The surface this antibody Fv covers is a mostly helical patch, edged by loops, on a bacterial acyl carrier protein. All structures and binding effects described here come from computed models of the complex, not from measurements.

Target sequence: MQDFPIEELYRIMSEVFMQYDFAFRPDMGAKDVPGWDSLNHSVLMMDIGNATGVDLSPEETAKLPSIGALHALILERMAQLG

Starting design: VH: QVQLQESGPGLVKPSETLSLTCTVSGGSLSDGFNYWGWIRQPPGKGLEWIGSIDAMEVTYYNPSLKSRVTISVDTSKNQFSLKMNSMTAADTAVYYCARPQFIIIGAPRRIFLSILDYWGQGTLVTVSS VL: QSALTQPPSVSGAPGQRVAISCTGSSAYIGSGNPVHWYQQLPRTAPKLLIYGNNQRPSGVPDRFSGSQSGTSASLVITGLQPEDEADYFCQSYDRSLHTHVFGTGTKVTVL

Here is the predicted structure of the unmutated complex.
């Protein structure tokens, strides 16, 4: 039932953070990823919205503990669009 | 409306560490996605960006000052702080805290604007024996 | 050396036009790096005057205008008023370096 694999999230993140050789992992938080500051977080939410149709608040998603948690939220919100 | 106020000593001895605090009111450091920054202006001279910290505690520093500057945040007190080591007479300046506003124009080719529309009143720091 | 250079001073009589240049390398002007302008009255913090090369915030009179071409930006004041006597600074931002860069500043004197 998932039509947004975590690898697609990694691709979006690589473009936003300009990290083309970085190995993302689901347990990473923002402080583990070079270039993940407040501005780029807002850009990331915009690009996720463009790719999935899900509107994510930069403020609420900044509190998420990991990339995996962000991915799970995206999938949850995509299911609600249904 | 967000307001910024600097506090700290007005006099620092050479070689010692400057410590300044900016208190934010009318808003929260953890609300929104803004950078919080420090700027200085020697008397009669121009403005110099010192560095910034955001709500995710990512810091960026002016390369010429990076070795002696630390910016930190205390969200429980709604404050952010500047420490600058090894002060000299050349560091005498008015120190401002500020909140840059970022504006993103265009898609997919984005243009990023960072404007400084929120400034504290400034505090003079004199470095003197 | 400063990354953004402005003339140290310009002057004009009331009602005249003055222009202030801001020049820098392509790293700071002209490669998707808009220029912003600030007015600083004595013993006050700078106030935003022009952003995004040519946009005026609410409350800024239309006699202030800005432009950018190549690696140079310009602030123009028409109809110069005595209250325009102040210091004026340009500024750009480099997202990749996360750097705010200010011009050297220009004092405008109203004769």
């Amino acid at each position: 039932m998932q039509d947004f694999p975590i690898e697609e999230l990694y691709r979006i993140m690589s473009e936003v953070f300009m990290q083309y050789d970085f190995a993302f992992r689901p347990d990473m938080g923002a402080k583990d990823v070079p270039g993940w500051d407040s501005l780029n977080h807002s850009v990331l939410m915009m690009d996720i919205g463009n790719a999935t149709g899900v509107d994510l608040s930069p403020e609420e998603t900044a509190k998420l503990p990991s990339i995996g948690a962000l991915h799970a939220l995206i999938l949850e919100r995509m299911a609600q669009l249904g | 409306q967000v307001q910024l106020q600097e506090s700290g000593p007005g006099l620092v001895k050479p070689s010692e560490t400057l410590s300044l605090t900016c208190t934010v009111s009318g808003g929260s450091l953890s609300d929104g996605f803004n950078y919080w920054g420090w700027i200085r202006q020697p008397p009669g001279k121009g403005l110099e960006w010192i560095g910034s910290i955001d709500a995710m505690e990512v810091t960026y520093y002016n390369p010429s000052l990076k070795s002696r500057v630390t910016i930190s945040v205390d969200t429980s007190k709604n404050q952010f702080s500047l420490k600058m080591n090894s002060m000299t007479a050349a560091d005498t300046a008015v120190y401002y805290c500020a909140r840059p506003q970022f504006i993103i124009i265009g898609a997919p080719r984005r243009i990023f604007l960072s404007i400084l529309d929120y400034w504290g009143q400034g505090t003079l720091v004199t470095v003197s024996s | 050396q400063s990354a953004l250079t402005q003339p140290p001073s310009v002057s004009g009589a009331p009602g005249q036009r003055v222009a202030i240049s801001c020049t820098g390398s392509s790293a700071y002007i002209g490669s998707g790096n808009p220029v912003h302008w600030y007015q600083q009255l004595p013993r006050t913090a700078p106030k935003l005057l022009i952003y995004g090369n040519n946009q005026r915030p609410s409350g800024v009179p239309d006699r202030f205008s800005g432009s950018q071409s190549g690696t140079s930006a310009s602030l123009v004041i028409t109809g110069l008023q005595p209250e325009d006597e102040a210091d004026y600074f340009c500024q750009s931002y480099d997202r990749s370096l996360h750097t705010h860069v200010f011009g050297t500043g220009t004092k405008v004197t109203v004769l």

Residues are numbered sequentially along each chain, not by an antibody scheme. Binder residues are marked VH or VL, and the others belong to the target. Each step makes substitutions in the parent, the best design so far.

Q: Would VH P100A hurt how the binder sticks to the target?

A: No, it is predicted to help greatly, and this design becomes the parent. The starting design cannot be placed on the target reliably, and VH Ala100 makes no lasting contact, so contacts do not explain the gain. Removing a rigid proline may let CDR-H3 take a more suitable shape.

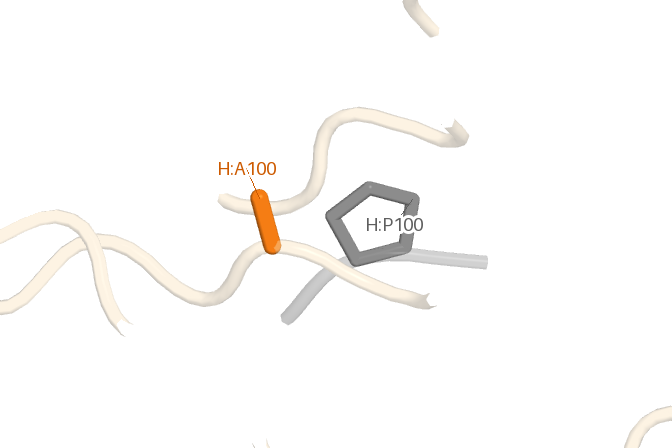
VH P100A, with no target residue near enough to draw; close-ups show old side chains in gray, new ones in orange and target residues in blue. The close-ups each come from a single predicted structure, whose polar contacts are dashed; a bond that most other predictions lack is treated as absent in the text.

Q: True or false: VH F33L + VL G30S makes the binder weaker.

A: False, it is predicted to become stronger, and both substitutions are kept. VH Phe33 in CDR-H1 rests against Leu39 and Ser42, which the smaller leucine only grazes. VL residue 30 has no stable contact before or after. The contacts offer no clear reason for the gain.

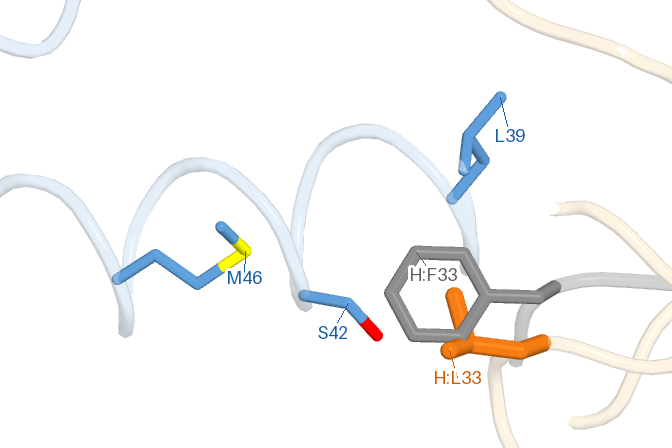
VH F33L beside target Leu39, Ser42 and Met46.

Q: What is your best estimate: does VH S30N + VH P108R strengthen, weaken or preserve binding?

A: Preserves it, by this computed estimate, so the parent stays. VH residue 30 brushes Glu59 as either serine or asparagine, and VH residue 108 never settles against the target. VH Tyr35 loses its packing on Leu39, at no evident net cost.

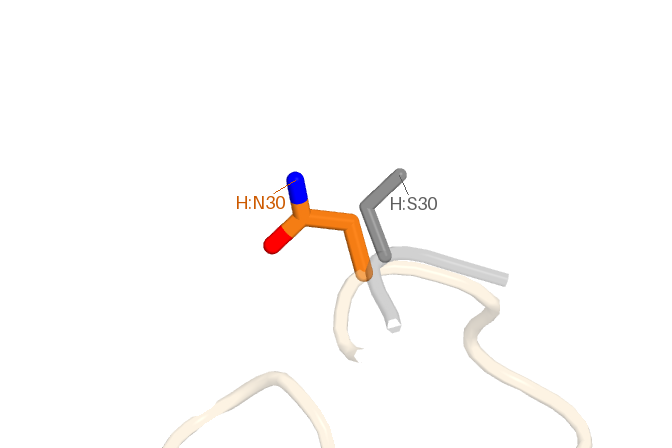
VH S30N, with no target residue close enough to show.

Q: Would VH S30G + VH F112L hurt binding?

A: Yes, it is predicted to hurt badly, and both are dropped. VH Phe112 in CDR-H3 lies across Leu39 and Val43, while leucine reaches only Leu39. VH Gly30 gives up the light touch on Glu59, and VH Tyr35 leaves Leu39. Poorer cover of the hydrophobic patch is a plausible cause.

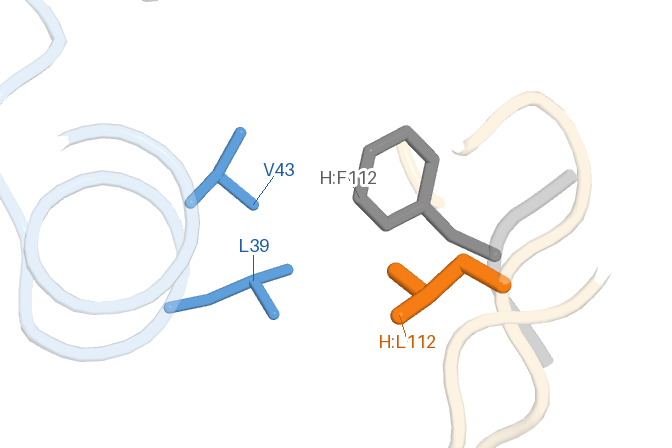
VH F112L with target Leu39 and Val43.

Q: True or false: VH L33T + VH R110N weakens the binder.

A: True, its predicted binding is far weaker, and the parent stands. The model no longer finds a dependable binding position. In the parent, VH Arg110 in CDR-H3 forms a salt bridge with Asp47, which a short, neutral asparagine cannot do. That may explain the drop, although VH Thr33 also replaces a hydrophobic side chain near Leu39 and Ser42.

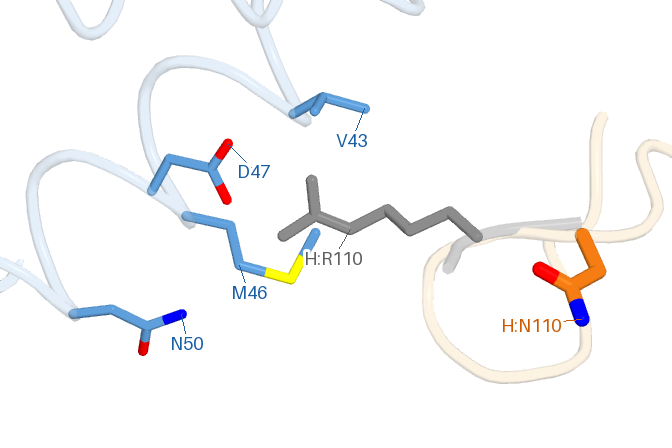
VH R110N near target Val43, Met46, Asp47 and Asn50.

Q: Is VH L33F + VH Y60G likely to strengthen, weaken or preserve binding?

A: Weaken it sharply, by this prediction, so neither is kept. VH Tyr60 in CDR-H2 packs against Asp37 and hydrogen-bonds to it, and glycine does neither. VH Tyr35 also loses Leu39. The restored VH Phe33 meets Ser42 and Pro58, and VL His98 gains a hydrogen bond to Asp37, but these apparently fail to compensate.

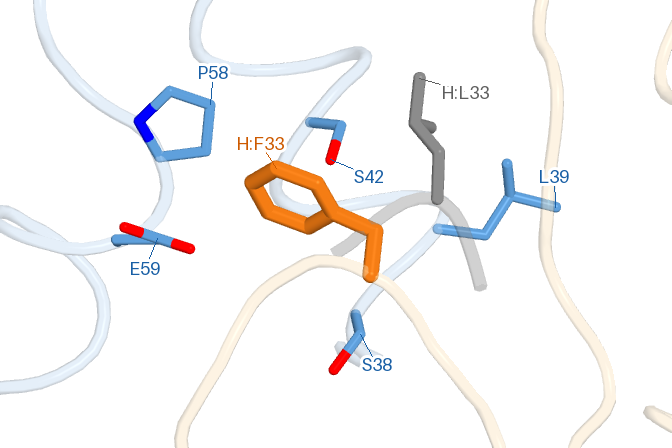
VH L33F among target Ser38, Leu39, Ser42, Pro58 and Glu59.

Q: Would VH G32D + VH Y60F hurt the binder's hold?

A: No, the model suggests no real effect, and the parent is unchanged. VH Phe60 still packs on Asp37 but has no hydroxyl to bond with it. VH Asp32 loses the glycine's backbone hydrogen bond to Ser38, and VH Ile104 leaves Leu39. New contacts may offset these losses: VH Asp31 forms a salt bridge with Lys63, and VH Leu33 settles on Pro58 and Glu59.

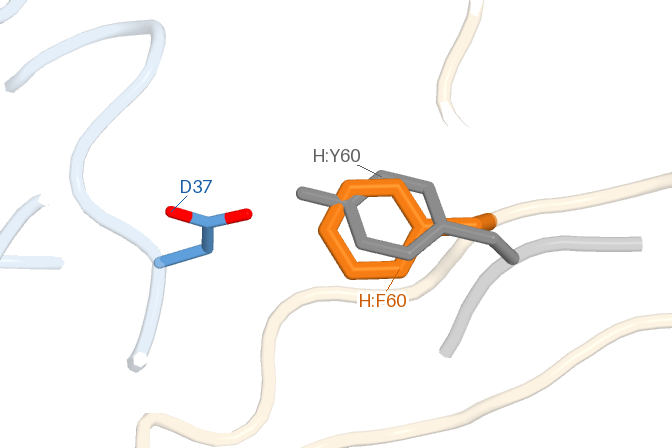
VH Y60F beside target Asp37.

Q: True or false: VH D31N + VH Y35W makes a weaker binder.

A: False, it is predicted to bind more strongly and becomes the parent. VH Trp35 in CDR-H1 keeps the tyrosine's packing on Leu39 but hydrogen-bonds to Ser38 instead of Asp37. VH Arg110 gains packing on Val43 as VH Ile104 loses Leu39. VH residue 31 has no lasting contact either way, though removing its charge could suit this acidic surface. Either substitution may contribute.

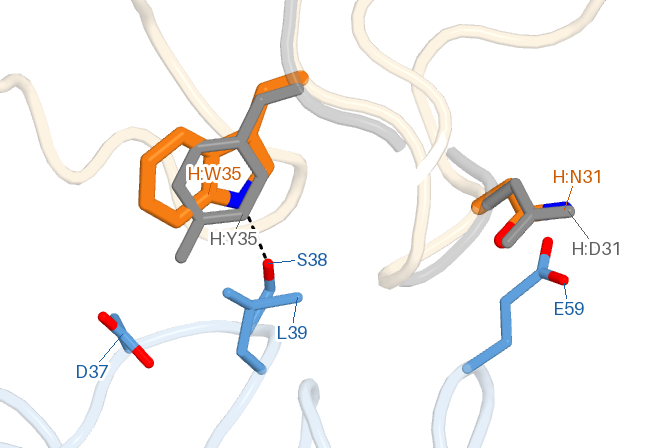
VH Y35W + VH D31N with target Asp37, Ser38, Leu39 and Glu59.

Q: How would you estimate the effect on binding of VH A55V + VH Y60F + VH F112V + VL Y93H?

A: Much weaker, by this prediction, and the set is discarded. VH Phe60 loses the hydrogen bond to Asp37, VH Val112 misses Val43, and VL His93 no longer grazes Leu39. VH Val55 skims Ser38 as alanine does. Elsewhere, VH Trp35 loses Ser38 and Leu39, and VH Ser30 its bond to Glu59. These losses seem to outweigh new packing by VH Ile104 on Leu39 and VH Arg110 on Met46.

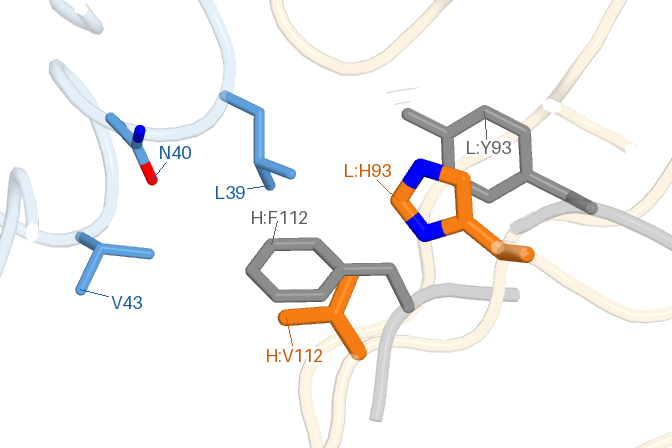
VH F112V + VL Y93H around target Leu39, Asn40 and Val43.

Q: Would VH F102L + VL R95Q hurt binding?

A: Yes, a large loss is predicted, so the parent remains. VL Arg95 in CDR-L3 forms a salt bridge with Asp37, packs on Leu39 and hydrogen-bonds to Asn40. The shorter, uncharged glutamine keeps none of this, making it the likelier cause, since VH Leu102 still packs on Leu39 as phenylalanine does. VH Trp35 also slips off Leu39, and VH Ser30 loses its bond to Glu59.

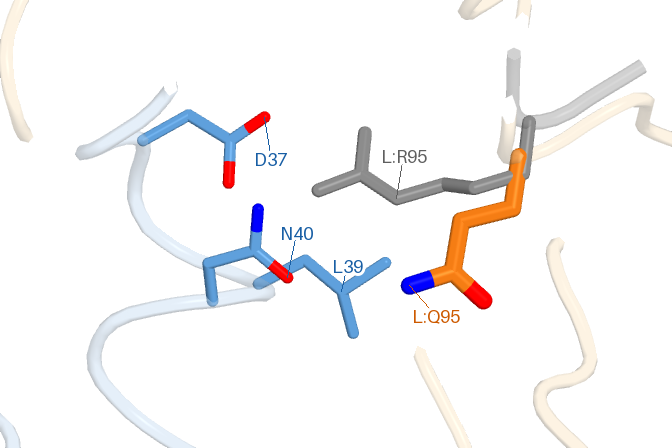
VL R95Q near target Asp37, Leu39 and Asn40.

Q: True or false: VH S30A + VH Y60F + VH F102G + VL H98V weakens the binder.

A: True, it is far weaker in the model, and nothing carries forward. Removing hydroxyls costs the hydrogen bonds from VH Ser30 to Glu59 and VH Tyr60 to Asp37. VH Gly102 has no side chain to lay on Leu39, although VH Ile104 moves onto that residue. VH Trp35 loses its bond to Ser38, while VL residue 98 stays marginal to Asp37. The blame cannot be divided among them.

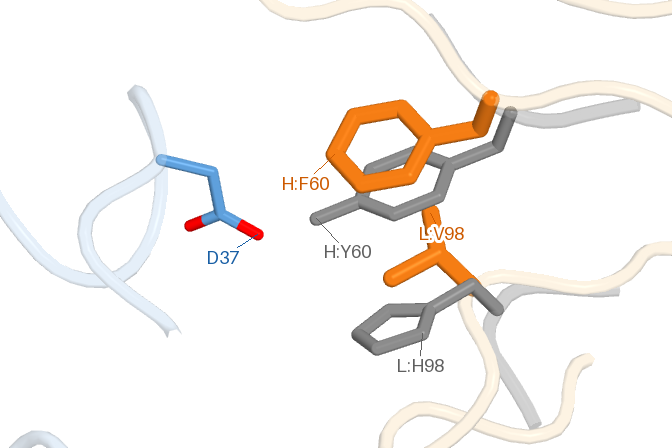
VH Y60F + VL H98V beside target Asp37.

Q: What is your best guess for VH F112L alone: stronger, weaker or unchanged binding?

A: Weaker, by this computed estimate, and it is not kept. Leucine again holds Leu39 but misses Val43. VL Arg95 also loses its salt bridge with Asp37 and its packing on Leu39, and VH Ser30 its bond to Glu59. With the substitution isolated, we can infer that the broad ring spans the patch better and may steady other contacts.

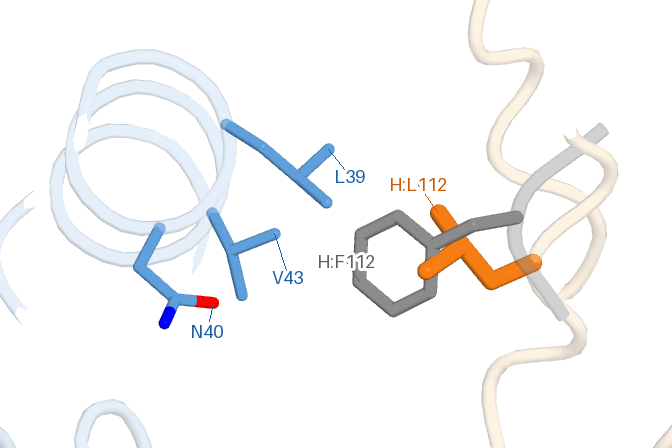
VH F112L with target Leu39, Asn40 and Val43.

Q: Would VH G32F + VH A55V + VL H98S + VL H100Y hurt binding?

A: No, it is expected to help, and all four enter the new parent. VH Phe32 keeps the backbone hydrogen bond to Ser38 and adds a ring that packs against Ser38, His41, Pro58, Glu59 and Ala62. VH residue 55 still only skims Ser38, VL residue 98 only skims Asp37, and VL residue 100 has no stable contact. VH Trp35 gains packing on Asp37, while contacts from VH Ser30 to Glu59, VH Met56 to Ala62 and VH Arg110 to Val43 disappear. The ring is the most plausible contributor, but it is never tested alone.

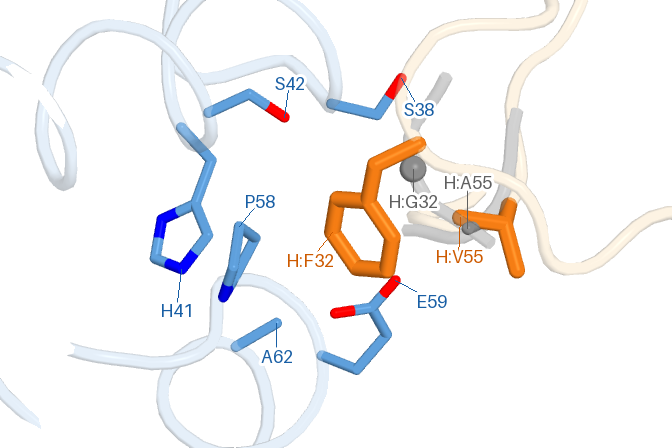
VH G32F + VH A55V with target Ser38, His41, Ser42, Pro58, Glu59 and Ala62.

Q: True or false: VH Y60F + VH I104T makes the binder weaker.

A: True, it is predicted to be much weaker, so the parent holds. VH Phe60 again keeps the packing on Asp37 without the hydrogen bond. The smaller, polar VH Thr104 loses the isoleucine's light contact with Leu39, Val43 and Met46. Either could matter, especially as VH Y60F is tolerated alongside VH G32D in an earlier parent.

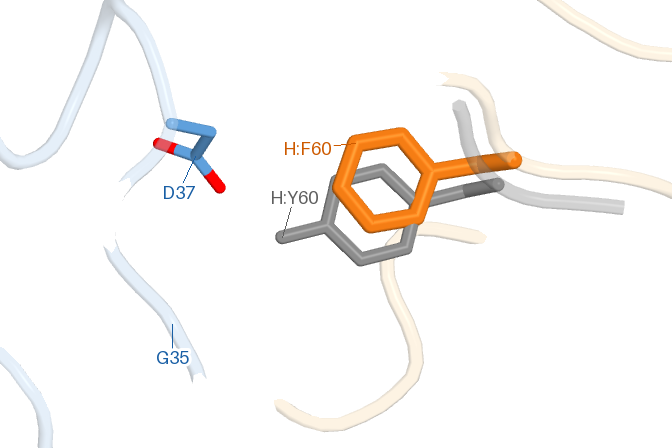
VH Y60F near target Gly35 and Asp37.

Q: By your best estimate, does VH M56R + VL R95H strengthen, weaken or preserve binding?

A: Weakens it greatly, by this prediction, and both are set aside. VH Met56 in CDR-H2 fits against Asp37, Ser38 and His41. Arginine keeps only Ser38 of these and adds a hydrogen bond to the Trp36 backbone. In this parent, VL Arg95 packs on Met18 and hydrogen-bonds to Asn40, whereas histidine merely grazes them and Leu39, probably for lack of reach.

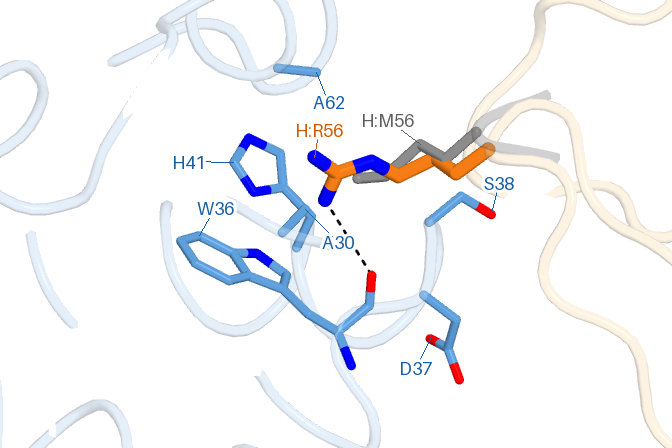
VH M56R among target Trp36, Asp37, Ser38 and His41.

The best design carries VH D31N + G32F + F33L + Y35W + A55V + P100A and VL G30S + H98S + H100Y. It is predicted to bind far better than the start, with a confidently modelled interface.

Final design: VH: QVQLQESGPGLVKPSETLSLTCTVSGGSLSNFLNWWGWIRQPPGKGLEWIGSIDVMEVTYYNPSLKSRVTISVDTSKNQFSLKMNSMTAADTAVYYCARAQFIIIGAPRRIFLSILDYWGQGTLVTVSS VL: QSALTQPPSVSGAPGQRVAISCTGSSAYISSGNPVHWYQQLPRTAPKLLIYGNNQRPSGVPDRFSGSQSGTSASLVITGLQPEDEADYFCQSYDRSLSTYVFGTGTKVTVL

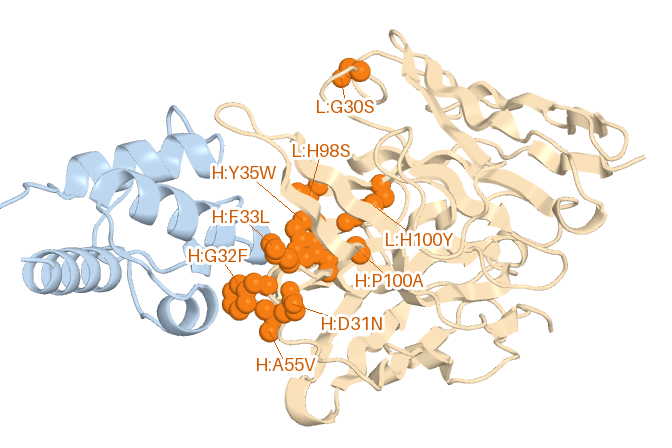
The whole final complex, with the target in pale blue, the binder in pale orange and side chains that differ from the start as orange spheres.

For this target, the predictions favor aromatic cover of the hydrophobic patch: VH Trp35, Phe102 and Phe112 on Leu39, with VH Phe112 also reaching Val43. They favor another ring, VH Phe32, lying between His41, Pro58 and Ala62. Around Asp37 and Ser38, the best design combines hydrogen bonds from VH Tyr60, Trp35 and Asp54 with packing from VH Met56 and Val58, although VH Asp54 sits near the like charge of Asp37. Long arginines serve the edges, with VH Arg110 pairing with Asp47 and VL Arg95 reaching Asn40 and Met18.

The predictions argue most directly against shrinking VH Phe112. On evidence from combined substitutions, they also discourage replacing either arginine, removing the ring or hydroxyl of VH Tyr60, or stripping hydrophobic side chains from around Leu39. Finally, they favor alanine over proline at VH position 100, even though it makes no lasting contact with the target.